The starting design was an 81-residue minibinder against an acylphosphatase from Actinomycetes.

Target sequence: MADQSADRPAPSRGCTTGRLLRVSGRVQGVFFRASTQSEAEDLSLTGWVRNTDQGDVEVLIGGQGPAVDALIRWCHRGPEKARVDHVDERGATDEELASLPASGFEIRR

Starting binder sequence: MKKLTKKERKFLEFARKIKEKPGEYKITEKDIELFKENAEIAKEEGIEVPEEIPENEKDEVIGEIAMELLNKAIKKGLLEQ

This is the structural model for those sequences.
């Protein structure tokens, strides 16, 4: 059984957990996107966050499973001024995984 | 390495305030003026600067752009953490 002993958490492609979130509530205009980016950077995640026309925030997250889970947990709370009513979560599609930034976590406008 | 102007330094000081407590800092008219003065440099750095910003997103977008420019300046060694 191969051990991944030399690996460490890092933003990467193809071998990472990918999740897509749709966050609803009072989540726009409260720095949700900037706060998500900051949290994701602290967790060494790649991905992007954007506002939707329906008033939601959409987050594509790629990275190591535990770090992805941590960002998802944070998204259920959001920044102080946010009121998060619901977080709809699913696995990322192959196309969404391919759309991940080469590195870092982006705000898409 | 490019040297920061006084207007750029003031805008990036505003960005640090946003970064420290996102969602708590109230953006002022002065901050908006600083944003306008720095929009061109942000574009030159490859940051998306929308031509029109909806009023319900204005503070957030301005703050986001300021934080993006701050991160680029830090990566270039023009500012410390």
């Amino acid at each position: 059984m191969a051990d991944q002993s030399a690996d460490r958490p890092a933003p990467s492609r193809g071998c990472t957990t990918g999740r897509l979130l749709r966050v609803s509530g009072r989540v726009q205009g409260v720095f949700f996107r900037a706060s998500t980016q900051s949290e994701a950077e602290d967790l060494s995640l790649t991905g992007w966050v954007r506002n939707t026309d329906q008033g939601d925030v959409e987050v594509l997250i790629g990275g190591q499973g535990p770090a992805v889970d941590a960002l998802i947990r944070w998204c259920h709370r959001g920044p102080e001024k946010a009121r998060v009513d619901h977080v709809d979560e699913r696995g990322a599609t192959d196309e969404e995984l391919a759309s991940l930034p080469a590195s870092g976590f982006e705000i898409r406008r | 390495m490019k040297k920061l102007t006084k207007k750029e330094r003031k805008f990036l000081e505003f960005a640090r305030k946003i970064k420290e407590k996102p969602g708590e800092y109230k953006i002022t008219e002065k901050d908006i003026e600083l944003f306008k003065e720095n929009a061109e440099i942000a574009k030159e750095e490859g940051i998306e600067v929308p031509e029109e910003i909806p009023e319900n997103e204005k503070d957030e977008v301005i703050g986001e752009i300021a934080m993006e420019l701050l991160n680029k300046a830090i990566k270039k060694g023009l500012l410390e953490q």

All structures and outcomes here were computed rather than measured, so the effects are plausible but untested predictions.

The binder sat mainly on its third helix. There, E60 hydrogen-bonded to the backbone of target G29, F31 and F32 and formed a salt bridge with target R33. Binder E64 paired with target R33 and R109, binder E68 also paired with R109, and binder M67 rested on target A34. Outside that helix, binder I18 and P22 lay against target F31, the backbone of binder E48 bonded to target R109, and binder E24 sat near the like charge of target E80.

## Variant 1: E60R+M67W

Arginine replaced the glutamate that held the target backbone and R33, and tryptophan replaced the methionine on target A34. Once these changes were introduced, the predicted interaction weakened greatly. No reliable pose emerged, and the starting design remained the parent. A positive charge beside target R33 was a plausible cause, though the bulky tryptophan could also have contributed.

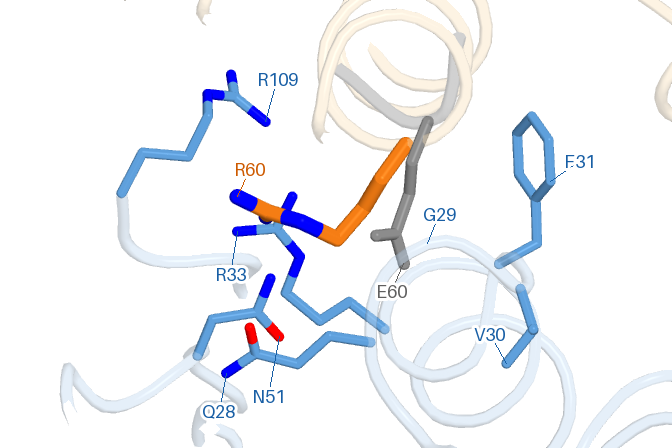
E60R laid onto the parent's pose near target G29, F31 and R33, with the old side chain gray, the new one orange and target residues blue. Dashes in these pictures mark polar contacts in a single prediction; only those that persist from model to model count as bonds in the text.

## Variant 2: N56H+D59E

Binder N56, in a loop, only grazed target G29, and D59, on helix 3, only grazed target F31. With N56H+D59E, the complex was predicted to form much more readily, and this variant became the parent.

H56 hydrogen-bonded to target Q28, while E59 stayed marginal. Binder I27 also gained contact with target F31, and binder E57 bonded to target N51. The histidine may have helped seat its loop, but this pair alone could not assign the credit.

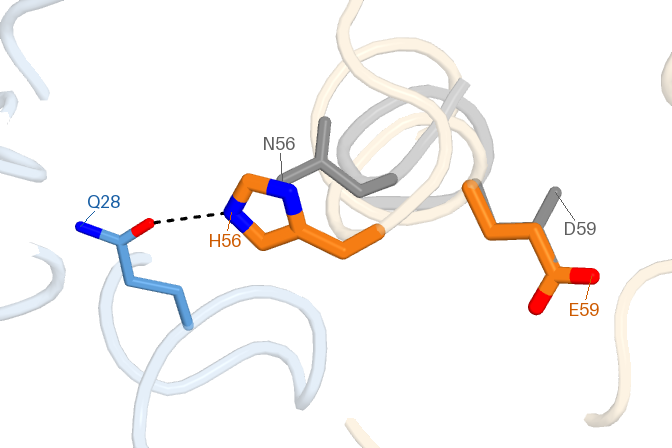
N56H+D59E, shown with target Q28.

## Variant 3: E60L

Binder E60 now bonded to the backbone of target G29, F31, F32 and R33, and to the side chains of R33 and N51. Comparing E60L with the parent, predicted binding strongly favored the parent. Leucine still lay against target G29 and F31, but the polar bonds vanished and the pose shifted. Hydrophobic contact apparently could not replace a carboxylate accepting hydrogen bonds from backbone amides.

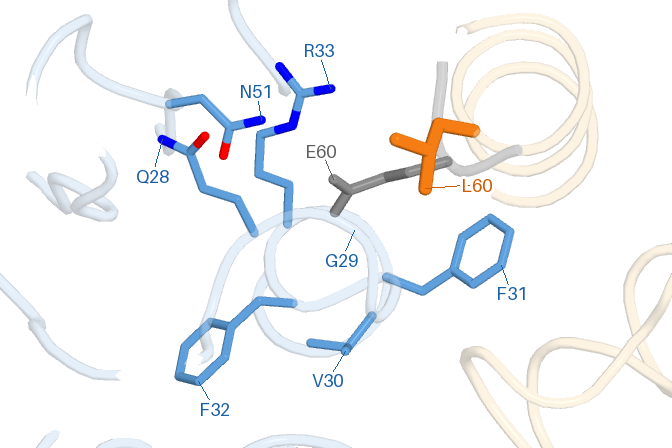
E60L beside the target stretch from Q28 to R33 and target N51.

## Variant 4: E57L+E60D

Leucine replaced loop residue E57, which engaged target R33 and N51, and the backbone-binding E60 was shortened to aspartate. Following these changes, the modelled complex was far less stable. L57 rested on target Q28. D60 kept the salt bridge to target R33 but bonded to the backbone only at F31. Both the shorter reach and the lost charge at 57 probably mattered.

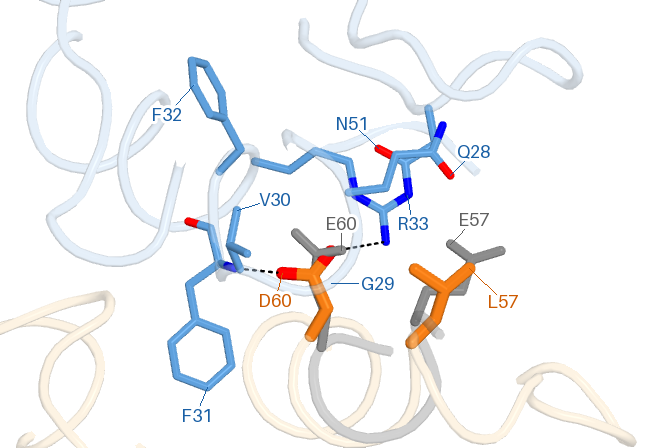
E57L+E60D among target Q28, G29, F31, R33 and N51.

## Variant 5: I27V

Binder I27 lay in a loop against target F31. Once it was trimmed to valine, the predicted interaction strengthened, and I27V was carried forward. Valine touched the same aromatic ring, so the contacts did not explain the gain. The smaller branched side chain may simply have fitted more comfortably.

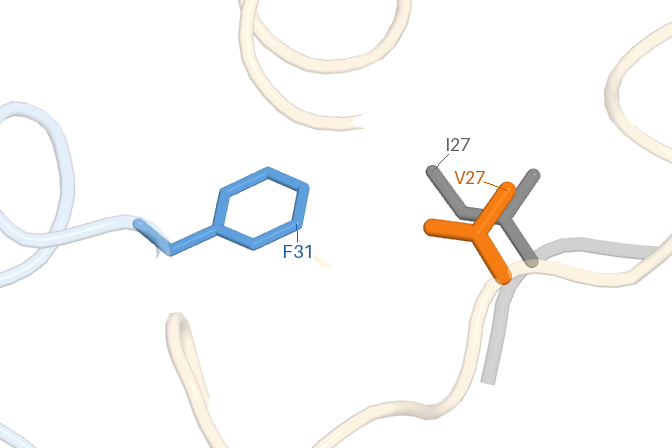
I27V next to target F31.

## Variant 6: E57N+E60D

This pair put a neutral amide in place of E57, the partner of target R33 and N51, and shortened E60 where it met the target backbone. With both changes, the complex was expected to form much less readily. N57 held no consistent contact, D60 only skimmed target G29, F31 and R33, and the binder moved. Weakening two neighboring attachments at once probably loosened this whole patch.

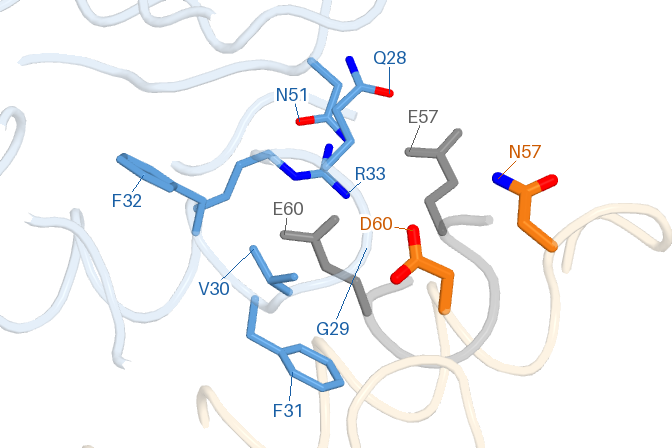
E57N+E60D with target G29, F31, R33 and N51.

## Variant 7: E48H+E57N

Binder loop residue E48 bonded through its backbone to target R109, while E57 engaged target R33 and N51. Between E48H+E57N and the parent, the parent held a large advantage in predicted binding. H48 kept the backbone bond, N57 turned to the backbone of target G29, and binder H56 lost its bond to target Q28. Removing two acids near the target's arginines likely reduced electrostatic attraction.

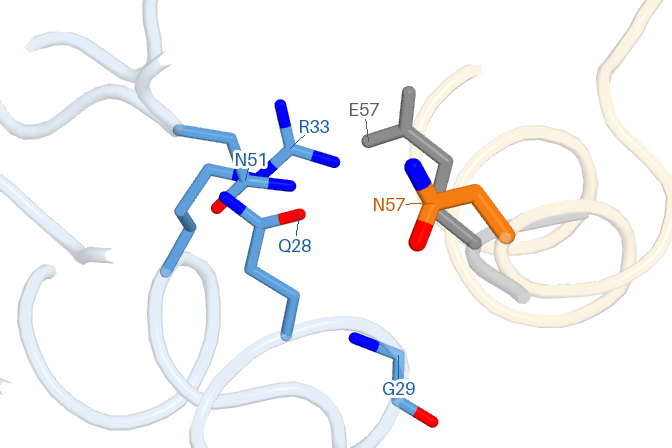
The E57N change near target Q28, G29, R33 and N51.

## Variant 8: E48Y+E60W

Aromatic residues replaced E48, beside target R109, and E60, against the target backbone from G29 to R33. Following these changes, the computed complex was much less stable, with no dependable pose. Tryptophan cannot reproduce a carboxylate's hydrogen bonds and was probably too large for the site, although its effect was not separated from the tyrosine's.

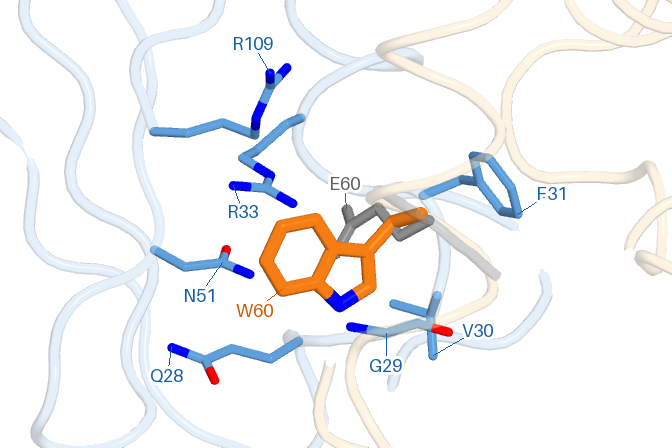
E60W laid onto the parent's pose near target G29, F31, R33 and N51.

## Variant 9: P22S+G23Y

Binder P22 rested on target A34 and S35, with a backbone hydrogen bond to S35. Its loop neighbor G23 lightly brushed the target around F31 and E80. Once P22S+G23Y was introduced, the predicted interaction weakened sharply.

Y23 lay against target F31, S35 and P79, but S22 hardly reached the target, and binder V27 came off F31. The loop may have depended on proline's rigidity, glycine's backbone freedom, or both.

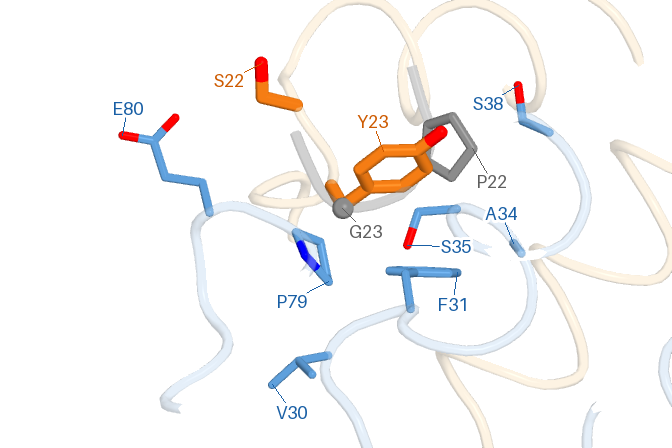
P22S+G23Y among target F31, A34, S35, P79 and E80.

## Variant 10: E64K

On helix 3, binder E64 bridged target R33 and R109 and touched target I107. With lysine there, the complex was predicted to form far less readily. No trustworthy pose remained to inspect. The likely reason was charge reversal, which put a positive side chain between two arginines.

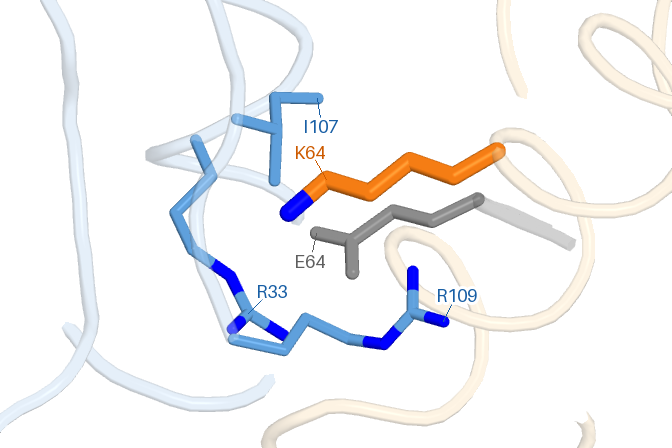
E64K laid onto the parent's pose beside target R33, I107 and R109.

## Variant 11: E57N

Here E57, the partner of target R33 and N51, became asparagine with no accompanying change. In predicted binding, the advantage went to the parent by a wide margin. N57 merely grazed target Q28, and binder H56 and E60 lost their bonds to target Q28 and the F32 backbone, respectively. E57 therefore seemed to steady its neighbors, and this change alone could have produced large losses in variants 6 and 7.

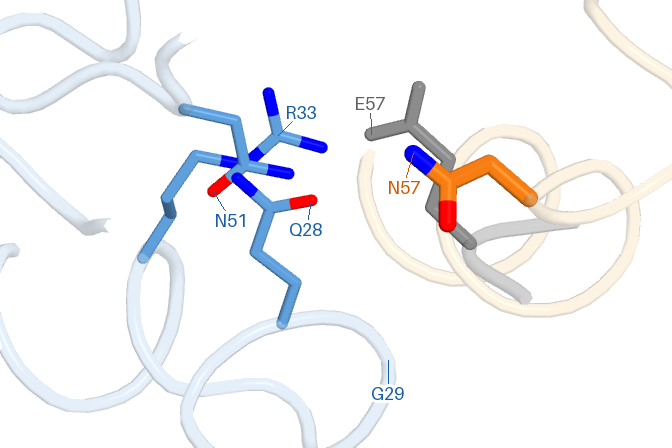
E57N with target Q28, G29, R33 and N51.

## Variant 12: E60Y+E64Y

Tyrosines replaced E60, which held the target backbone, and E64, which paired with target R33 and R109. Following the double change, the modelled complex was far less stable, and the binder could not be placed with confidence. Bulky neutral rings probably suited neither the backbone site nor the arginine pair.

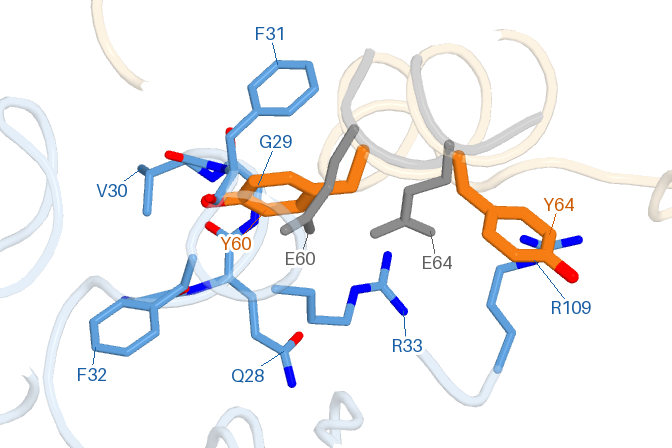
E60Y+E64Y laid onto the parent's pose near target G29, F31, F32, R33 and R109.

## Variant 13: H56N

Binder H56, which leaned on and hydrogen-bonded to target Q28, was returned to asparagine. Once it was reverted, the predicted interaction weakened. N56 only brushed target G29, and binder E57 lost its links to target R33 and N51. This supported a role for histidine in the gain of variant 2, perhaps through positioning E57. D59E was never tested alone.

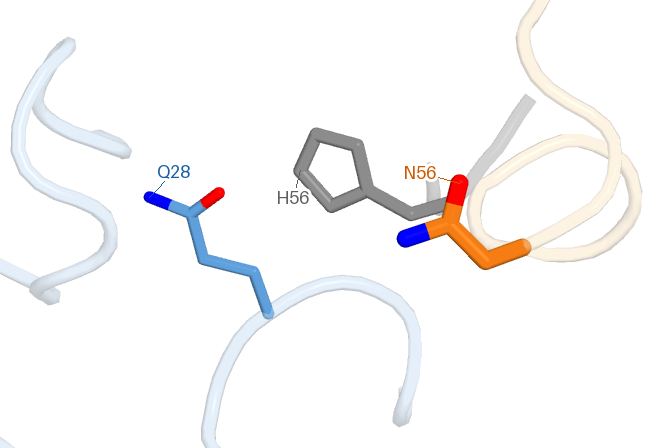
H56N beside target Q28.

## Variant 14: E24A+E64F

Alanine replaced E24, near the like charge of target E80, and phenylalanine replaced E64, between target R33 and R109. With these changes, the complex was expected to form much less readily, and its pose was uncertain. Loss of the E64 salt bridges was the likelier cause, outweighing any relief of repulsion at binder position 24.

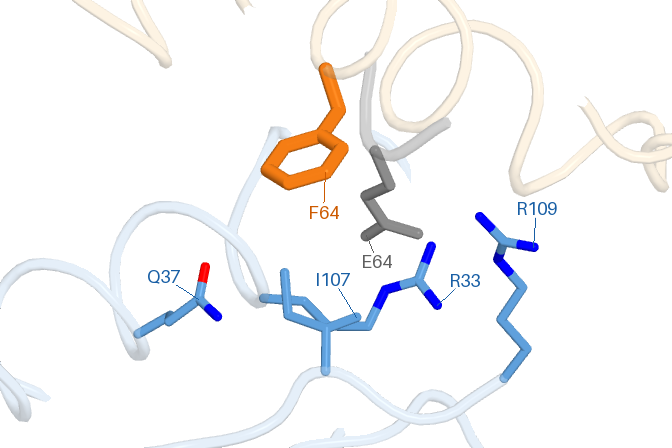
The E64F change with target R33, Q37, I107 and R109.

## Variant 15: G23E

Binder G23 made only glancing contacts, including with target P79, E80 and K81. Set against G23E, the parent had a large advantage in computed binding. E23 lay against target E80 and K81 and formed hydrogen bonds there, but brought its charge close to E80. Repulsion may have contributed. Since the tyrosine-bearing variant 9 also fared poorly, this loop position may not readily accept a large side chain.

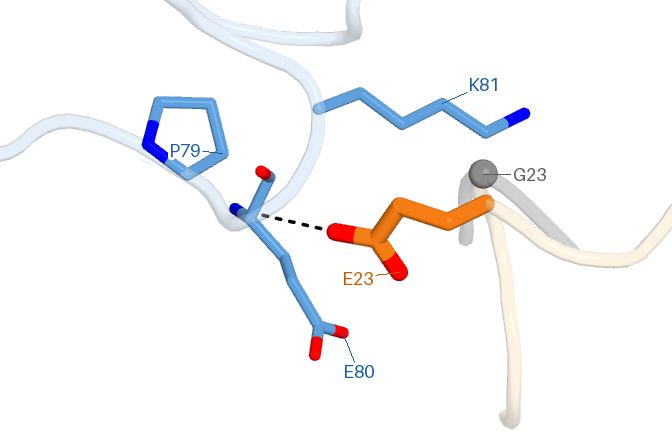
G23E near target P79, E80 and K81, with the parent laid onto the new pose.

## Variant 16: E48K

Binder E48 hydrogen-bonded to target R109 through its backbone. Following E48K, the predicted complex was much less stable. K48 scarcely reached R109, and binder E57 lost its salt bridge to target R33. Although the original bond did not involve the side chain, a negative charge there probably helped attract the arginine, whereas lysine would repel it.

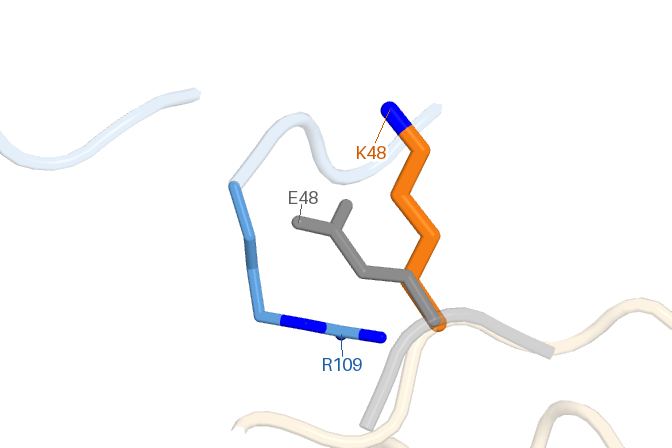
E48K next to target R109.

## Variant 17: V61E

Binder V61, on helix 3, rested against target R109. Once glutamate was introduced there, the predicted interaction weakened. E61 formed salt bridges with target R33 and R109, but binder E57 lost its own bridge to R33, and binder H56 lost its bond to target Q28. The added acid seemed to compete for an arginine that already had partners.

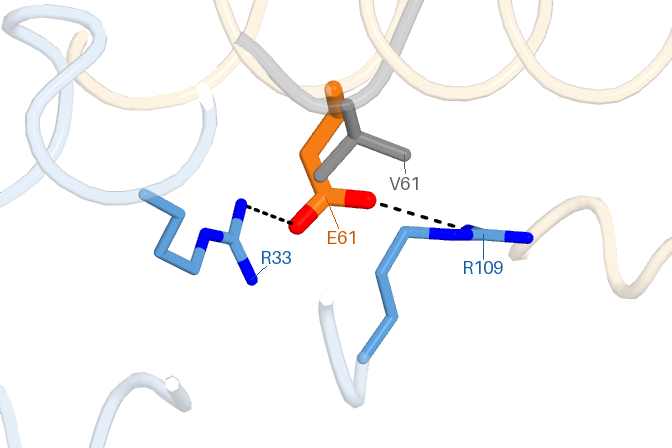
V61E with target R33 and R109.

## Variant 18: P22N+E48W

Asparagine replaced the proline on target A34 and S35, and tryptophan replaced the glutamate beside target R109. With this pair, the complex was predicted to form far less readily. N22 bonded to the backbone of target E80, and W48 lay against R109 with its backbone bond intact. However, the pose shifted, and binder V27, H56 and E57 all lost interactions. The new contacts apparently did not repay that disruption.

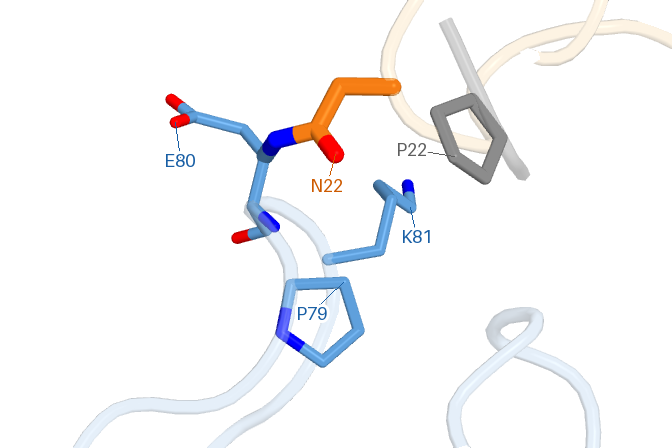
P22N near target P79, E80 and K81, with the parent laid onto the new pose.

## Variant 19: E24L

Binder loop residue E24 sat close to another acid, target E80. Between E24L and the parent, predicted binding was about tied, and the parent was kept. Leucine rested on E80 without the like charge, which suggested that the repulsion had cost little, perhaps because water screened it.

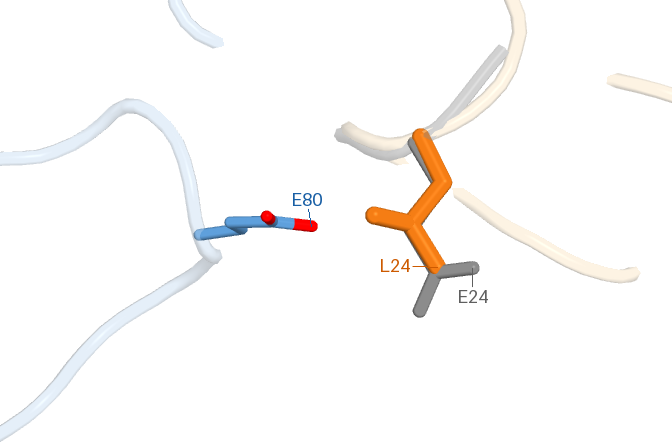
E24L beside target E80.

## The final design

The best design was variant 5, carrying N56H+D59E+I27V, and it was predicted to bind far better than the start, with a confidently modelled interface.

Final binder sequence: MKKLTKKERKFLEFARKIKEKPGEYKVTEKDIELFKENAEIAKEEGIEVPEEIPEHEKEEVIGEIAMELLNKAIKKGLLEQ

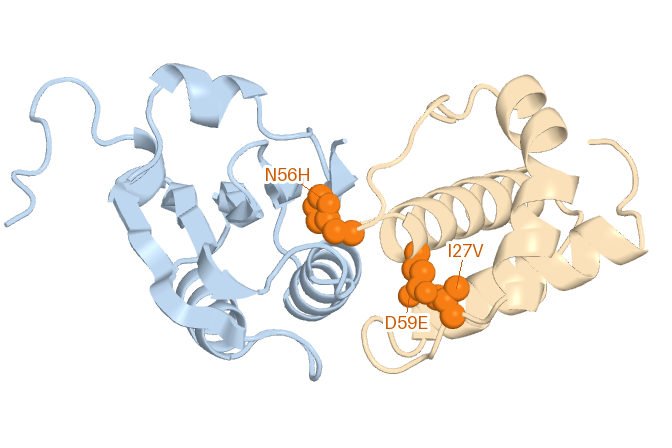
The final complex, with the target pale blue, the binder pale orange and the side chains that differ from the start as orange spheres.

The predictions favored a binder with precisely placed glutamates facing target R33 and R109. Binder E60 was central, reaching the backbone of target G29, F31, F32 and R33 while pairing with R33. Binder E57 linked target R33 and N51, and binder E64 spanned both arginines. Every variant that replaced one of these fared far worse, including those with the shorter aspartate at 60, though that was only tried in pairs. An acid also seemed preferred at binder position 48, while the E68 salt bridge went untested.

Around this core, the predictions favored histidine at binder position 56 for target Q28, and valine at 27 and 61 against target F31 and R109, respectively. They also favored keeping binder P22 and G23, whereas position 24 accepted either glutamate or leucine. They argued against positive charges facing the target's arginines, aromatic or aliphatic replacements for the core glutamates, and new contacts that displace existing ones.